The starting design is a helical minibinder of 94 residues, set against a 4Fe-4S ferredoxin-type domain-containing protein from unclassified Candidatus Riflebacteria.

Target sequence: MHSRRYVNYRLGGGEWVPRFISSLDQKRCNQCCTCVQLCPASVFKRTVKGTVEPINRQDCIGCTVCERHCPAHAITCSAPAGEELPK

Starting binder sequence: SREERERFARSAAAIARRSREEQREIFRDLADRGAGEDADEFDERDSLLDLGRLAIRFYDEAIEENRRRGLSERNIRLNARNRNFLAALVAELQ

This is the structural model for those sequences.
Amino acid sequence: MHSRRYVNYRLGGGEWVPRFISSLDQKRCNQCCTCVQLCPASVFKRTVKGTVEPINRQDCIGCTVCERHCPAHAITCSAPAGEELPK
Amino acid sequence: SREERERFARSAAAIARRSREEQREIFRDLADRGAGEDADEFDERDSLLDLGRLAIRFYDEAIEENRRRGLSERNIRLNARNRNFLAALVAELQ
Repeated sequence: MHSRRYVNYRLGGGEWVPRFISSLDQKRCNQCCTCVQLCPASVFKRTVKGTVEPINRQDCIGCTVCERHCPAHAITCSAPAGEELPK
Repeated sequence: SREERERFARSAAAIARRSREEQREIFRDLADRGAGEDADEFDERDSLLDLGRLAIRFYDEAIEENRRRGLSERNIRLNARNRNFLAALVAELQ
């Protein structure tokens, strides 16, 4: 079972669905920390193990800046799953 | 909240150090959510600051409309957080 969870409307009635941090592929990540620097919600941290991980994903605002600006293309943002529809 | 405003400002300062092309891409992505128009078209016709200010107005109007439609408070708050991030970017680049 899969369905959209967040639906907002633009002026004029068009729908949009925010995309939130879904995954960071450790095999692709080159640990440049661009996502750590740019994320407005501090979702990403360099851990004590030296990896970059989305440890605060609950704070994500859905801006997708991290996905678009990861030079290694390691980050995927997607529509939320497993949550009820907005009403 | 004060902490969120500070985090947004820190991100805006980091974005201000990126290339103009990266800045345009970020503004286009944020503006699309409010305006529903092709963000590339906005970049071609308007300055980044004009695009940002217009997008903020669209966010504010969309938030009110979504409240009238009865969308969840979580959805409304998400739009408001994105609007406030865009406002921090506009303020940084002025």

The binder's first helix lies against target L38 and P40, and its second runs past target V65, R68 and H69 toward R10 and W16. The fourth helix meets Y9 and L11 on and beside a target strand, while the fifth covers target P18, F20 and I61. All structures and effects described here are computational predictions, evaluated where the two proteins meet, and none is a measurement. Each mutant is built on the working design, the best one so far, and mutation positions always refer to the binder.

What happens when the second helix takes I to L at position 26 and R to V at position 33?

Result: The modelled interaction gets weaker. L26 keeps isoleucine's contact with target V65 but loses H69. V33 still touches target W16, yet gives up arginine's hydrogen bonds to T64 and the backbone of G62 and C63. Valine's short hydrocarbon side chain cannot make such bonds, though either mutation could be responsible for the decline.

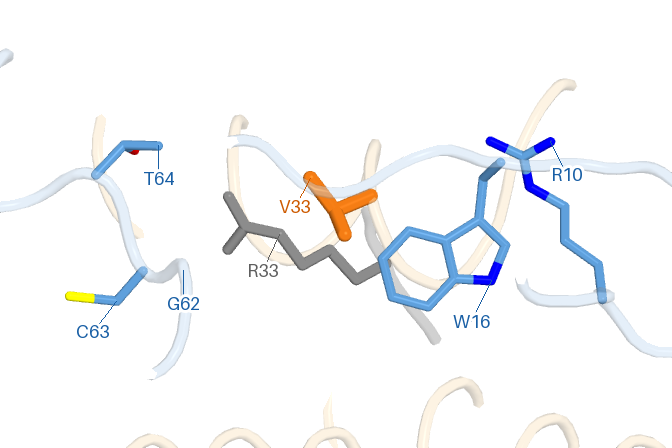
R to V at position 33 near target W16, G62, C63 and T64, with the old side chain gray, the new one orange and target residues blue. Each close-up shows one of several predicted models, with close polar atoms joined by dashes; only those that persist from model to model count as bonds in the text.

How does the binder fare with F to M at position 58 and N to H at position 82?

Result: The calculation favors this mutant, which becomes the working design. M58, in the fourth helix, rests against target L11 as phenylalanine did. H82, in the fifth, retains asparagine's contact and backbone hydrogen bond with target I61, and adds contact with W16 and C63. A ring that offers both a flat surface and hydrogen bonding plausibly suits this spot, although the gain belongs to the pair.

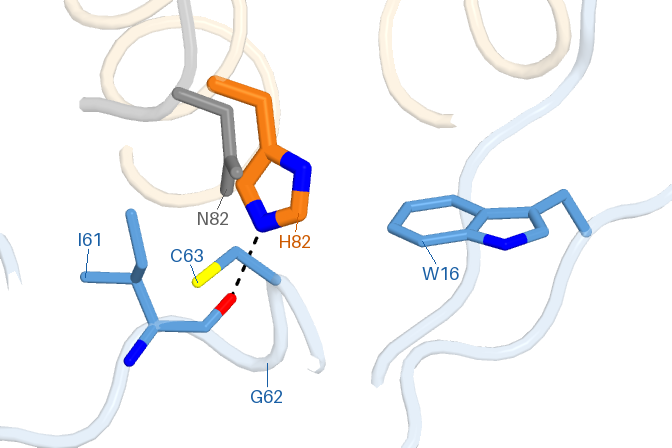
N to H at position 82, with target W16, I61, G62 and C63.

What follows from L to I at position 78 and F to R at position 85, both in the fifth helix?

Result: The mutant is strongly disfavored, and the prediction cannot place it reliably on the target. L78 had nestled against target P18, F20 and I61, and F85 against P40. Branching closer to the backbone at one site, or bringing a charge to a nonpolar surface at the other, could spoil that fit.

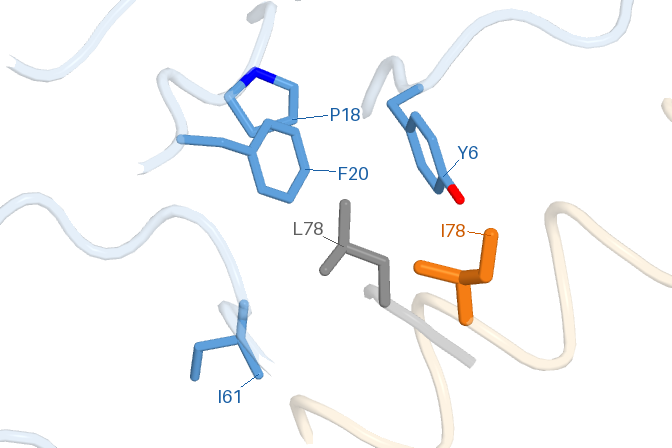
L to I at position 78, laid onto the earlier design's pose, with target Y6, P18, F20 and I61.

What about S to F at position 11 together with N to W at position 66?

Result: The calculation heavily disfavors the pair, and the binding pose is uncertain. S11, in the first helix, had touched target P40 and hydrogen bonded to the backbone of L38. N66, in the fourth, had only grazed target N8 and Y9. Large rings may simply lack room at one or both sites.

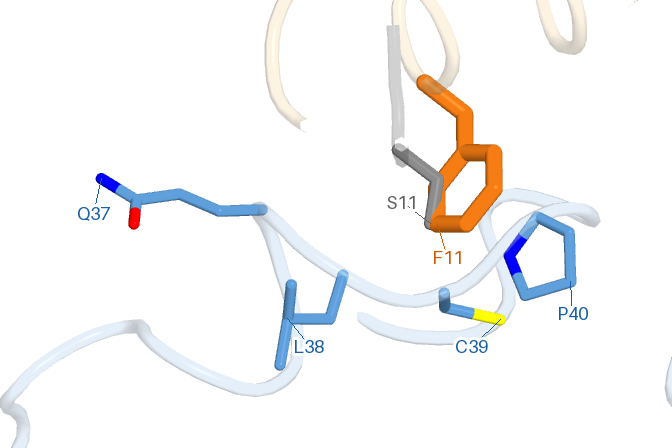
S to F at position 11, with target Q37, L38, C39 and P40.

What does I to S at position 26 do by itself?

Result: The modelled interaction becomes much weaker. Serine gains a hydrogen bond to target H69 but surrenders isoleucine's packing against V65 and H69. Because this mutation stands alone, it suggests that nonpolar bulk is worth more here than the added polar bond.

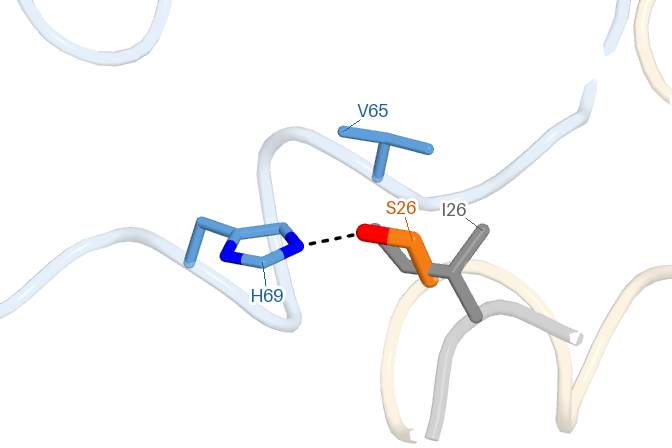
I to S at position 26, with target V65 and H69.

How do R to Q at position 18 and F to L at position 85 affect the interface?

Result: They are strongly disfavored by the calculation. In the loop after the first helix, R18 had lain along target L38, which the shorter glutamine only brushes. L85 still meets target P40, and binder R74 loses target Y6. Aromatic rings often sit well against proline, so leucine may be a poorer partner, but its share of the loss is unknown.

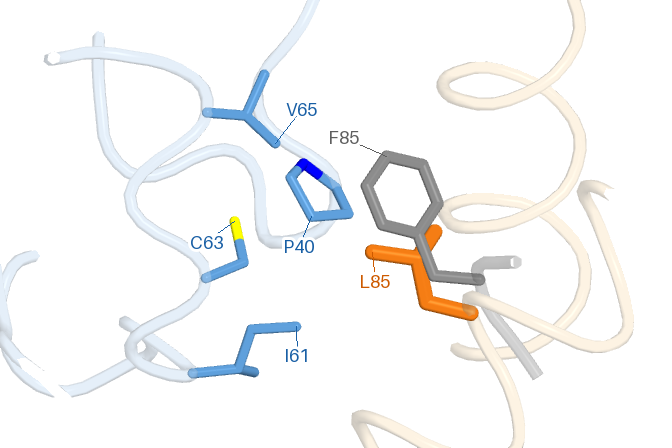
F to L at position 85, with target P40, I61, C63 and V65.

Where do D to E at position 32 and H to I at position 82 lead?

Result: The predicted interaction weakens. D32, in the second helix, had a salt bridge and a backbone hydrogen bond with target R10, whereas E32 pairs with target R68. I82 keeps contact with target I61 but loses W16, C63 and the hydrogen bond to the I61 backbone. A purely nonpolar side chain may do only part of histidine's job.

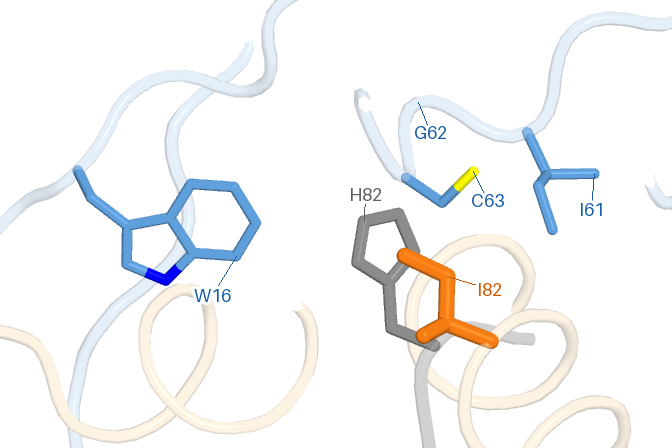
H to I at position 82, with target W16, I61, G62 and C63.

What is the effect of S to A at position 11 with L to H at position 78?

Result: The modelled interaction is about unchanged, and the working design stays as it is. Alanine keeps contact with target P40 without serine's hydrogen bond. H78 remains against target P18 and F20, reaches W16, and hydrogen bonds to N8 and the I61 backbone. Other hydrogen bonds appear nearby, while binder H82 loses target W16. Both mutations may be tolerated, or one may offset the other.

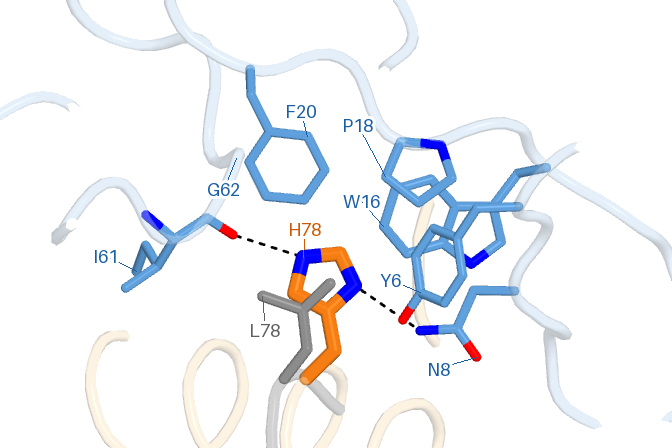
L to H at position 78, with target N8, W16, P18, F20 and I61 among the residues drawn.

How does E to H at position 22 combine with R to V at position 33?

Result: This mutant is disfavored. H22, in the second helix, adds a hydrogen bond to the existing contact with target H69. V33 again touches only target W16, dropping the bonds to C63 and T64, and binder I26 slips off target V65. Valine at 33 has now appeared in two weaker mutants, which casts suspicion on it without isolating it.

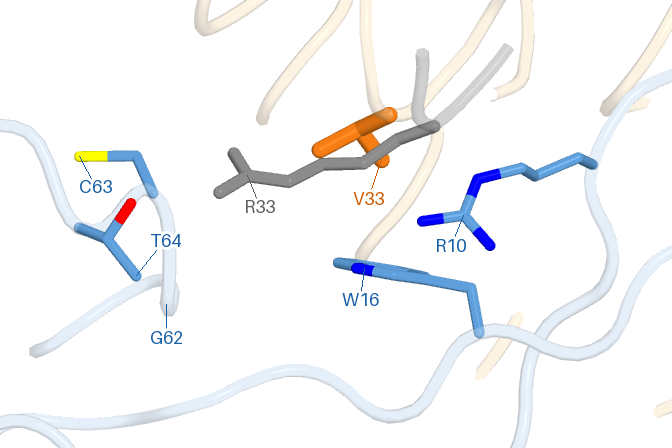
R to V at position 33, with target R10, W16, G62, C63 and T64.

What comes of I to L at position 26 alongside G to L at position 70?

Result: The modelled interaction gets weaker. L26 once more holds target V65 and loses H69, hinting that isoleucine's shape matters as well as its greasiness. Position 70 has no lasting target contact with either residue, but replacing a flexible glycine could strain this binder loop, and nearby binder R74 does lose target Y6.

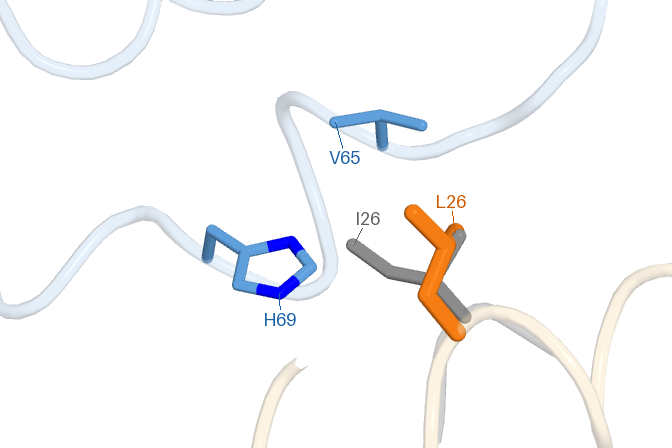
I to L at position 26, with target V65 and H69.

How does the calculation treat S to V at position 11 and G to Y at position 70?

Result: It disfavors them by a wide margin. V11 touches target L38, C39 and P40 but lacks serine's hydrogen bond, and binder F8 loses target I61. Y70 finds no consistent partner. Since alanine also lacked that bond in a mutant that held level, crowding by valine or disturbance of the loop seems a likelier cause.

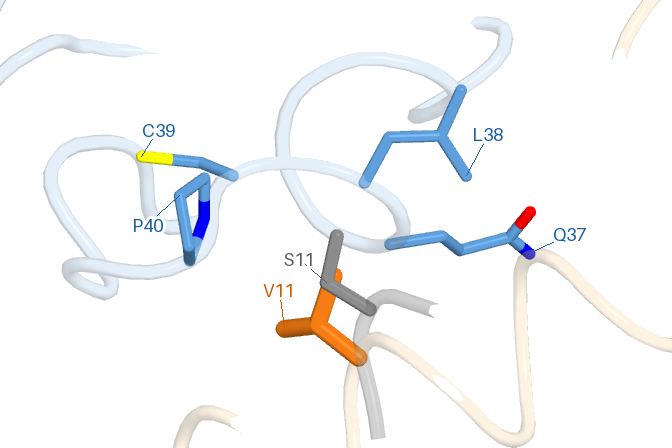
S to V at position 11, with target Q37, L38, C39 and P40.

What does D to E at position 32 do on its own?

Result: The predicted interaction stays much the same, so the mutation is not kept. E32 only skims target R10, losing both the salt bridge and the backbone hydrogen bond. That pairing therefore seems dispensable, which points toward isoleucine at 82 as the main cost in the earlier mutant containing E32.

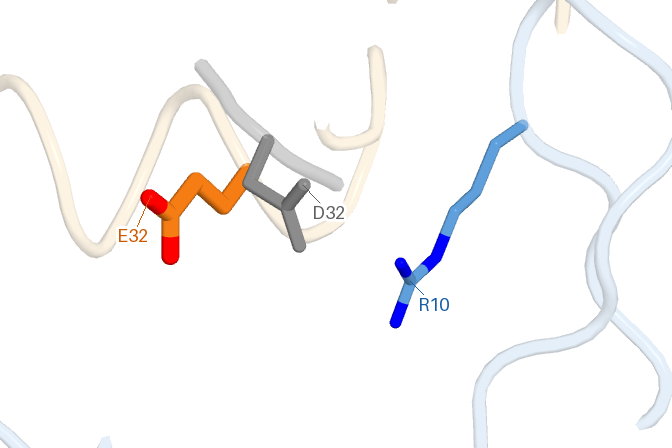
D to E at position 32, with target R10.

What happens with S to G at position 11 and E to Q at position 22?

Result: The modelled interaction is far weaker. Q22 touches target H69 as glutamate did, though without its charge. G11 loses target P40 and the hydrogen bond to L38, leaving faint contact with Q37 and L38. Glycine has no side chain to fill the space and tends to loosen helices. Position 11 may need something small but present, although every mutation there came with another.

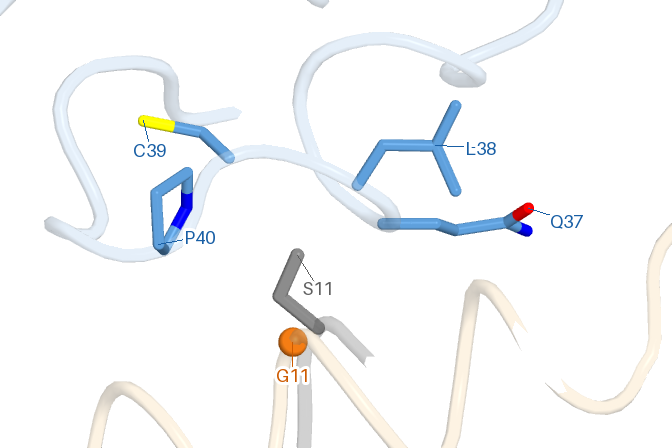
S to G at position 11, with target Q37, L38, C39 and P40.

How do R to Q at position 33 and L to I at position 71 play out?

Result: The calculation is roughly neutral, and neither mutation is carried forward. Q33 keeps contact with target W16 and a hydrogen bond to the C63 backbone, trading the bond to T64 for a backbone one with W16. In the binder loop, I71 meets target Y9 just as leucine did. An uncharged polar side chain appears able to stand in for arginine.

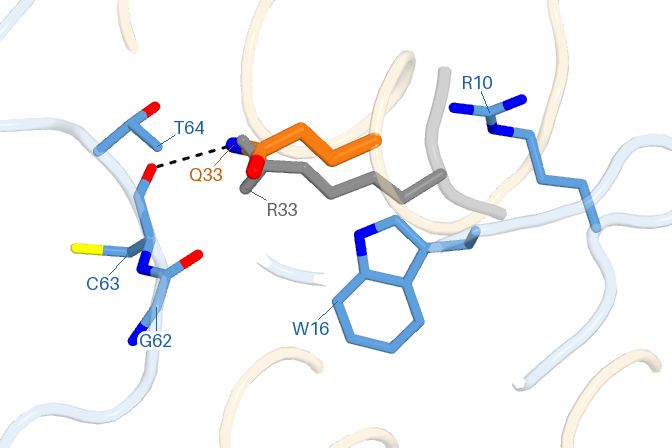
R to Q at position 33, with target R10, W16, G62, C63 and T64.

What of R to K at position 33 and A to G at position 35, both in the second helix?

Result: The modelled interaction gets stronger, and this mutant becomes the working design. K33 lies against target W16 and forms a backbone hydrogen bond with it, while giving up arginine's links to C63 and T64. G35 lightly touches target R10 and L11, where alanine had no regular contact. These contacts do not readily explain the gain, though removing a methyl group may let the backbone settle closer.

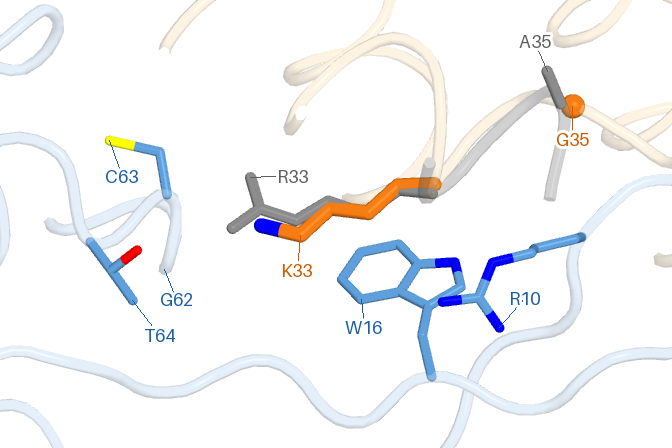
R to K at position 33 and A to G at position 35, with target R10, W16, G62, C63 and T64.

How does the binder respond to E to R at position 25 and K to M at position 33?

Result: The pair is disfavored by the calculation. R25, in the second helix, keeps a hydrogen bond to target H69 but loses glutamate's salt bridge with R68, putting like charges near each other. M33 keeps target W16 and adds C63. Meanwhile binder R18, E22 and I26 lose target L38, H69 and V65 respectively, suggesting that this side of the interface shifts.

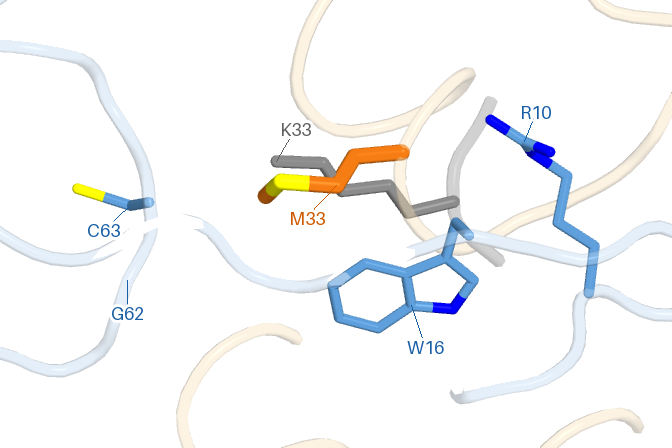
K to M at position 33, with target R10, W16, G62 and C63.

And what does K to M at position 33 do alone?

Result: The predicted interaction weakens. Methionine touches target W16 and C63, but the backbone hydrogen bond with W16 disappears, as does the salt bridge from binder E25 to target R68. Methionine approaches lysine in length but lacks its charged tip. Taken with the valine, glutamine and arginine designs, this suggests that position 33 prefers a long side chain with a polar end.

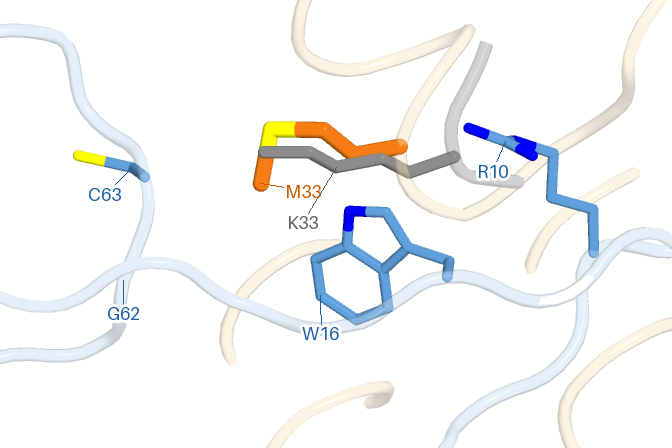
K to M at position 33, with target R10, W16, G62 and C63.

What changes with Y to W at position 59, in the fourth helix?

Result: The calculation favors it, and the mutant becomes the working design. Tyrosine made no sustained target contact, whereas the larger tryptophan reaches target W16. Binder K33 and N79 gain hydrogen bonds to the target's C63 backbone and N8, while binder D32 loses its salt bridge and H82 its hydrogen bond. The improvement comes from this mutation alone, probably through the added aromatic contact.

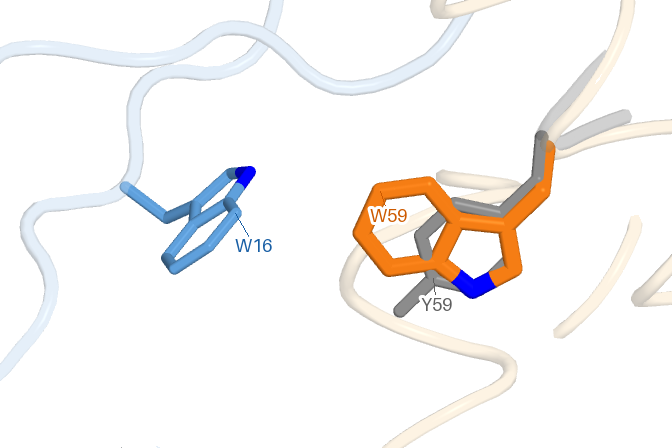
Y to W at position 59, with target W16.

That mutant is the best design overall. It carries R to K at position 33, A to G at 35, F to M at 58, Y to W at 59 and N to H at 82. Its modelled interaction is much stronger than that of the start, and its interface is predicted with confidence.

Final binder sequence: SREERERFARSAAAIARRSREEQREIFRDLADKGGGEDADEFDERDSLLDLGRLAIRMWDEAIEENRRRGLSERNIRLNARHRNFLAALVAELQ

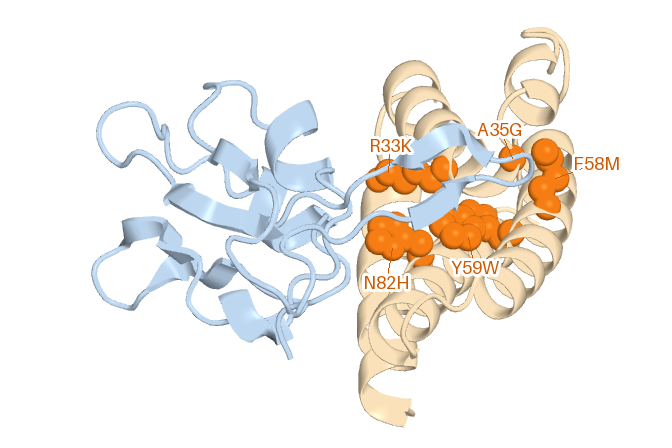
The whole final complex, with the target pale blue, the binder pale orange and side chains that differ from the start as orange spheres.

For this target, the predictions favor a binder that surrounds W16, using tryptophan at binder position 59, a long, polar-tipped side chain such as lysine at 33, and histidine at 82, which also covers target I61 and C63. The best design has glycine at 35 and methionine at 58 near target L11, though neither was tested alone. Along the target helix bearing V65, R68 and H69, the predictions favor isoleucine at binder position 26, with acidic residues at 25 and 29 facing R68. Target L38 and P40 appear best served by a small serine or perhaps alanine at binder position 11, arginine at 18 and phenylalanine at 85, while leucine, or perhaps histidine, at 78 covers target P18 and F20.

The clearest things to avoid, by these calculations, are serine at 26 and methionine at 33. Paired mutations also caution against bulk or glycine at 11, leucine at 26, valine at 33, isoleucine at 82, and replacing binder G70 or F85. The salt bridge to target R10, by contrast, appears to be optional.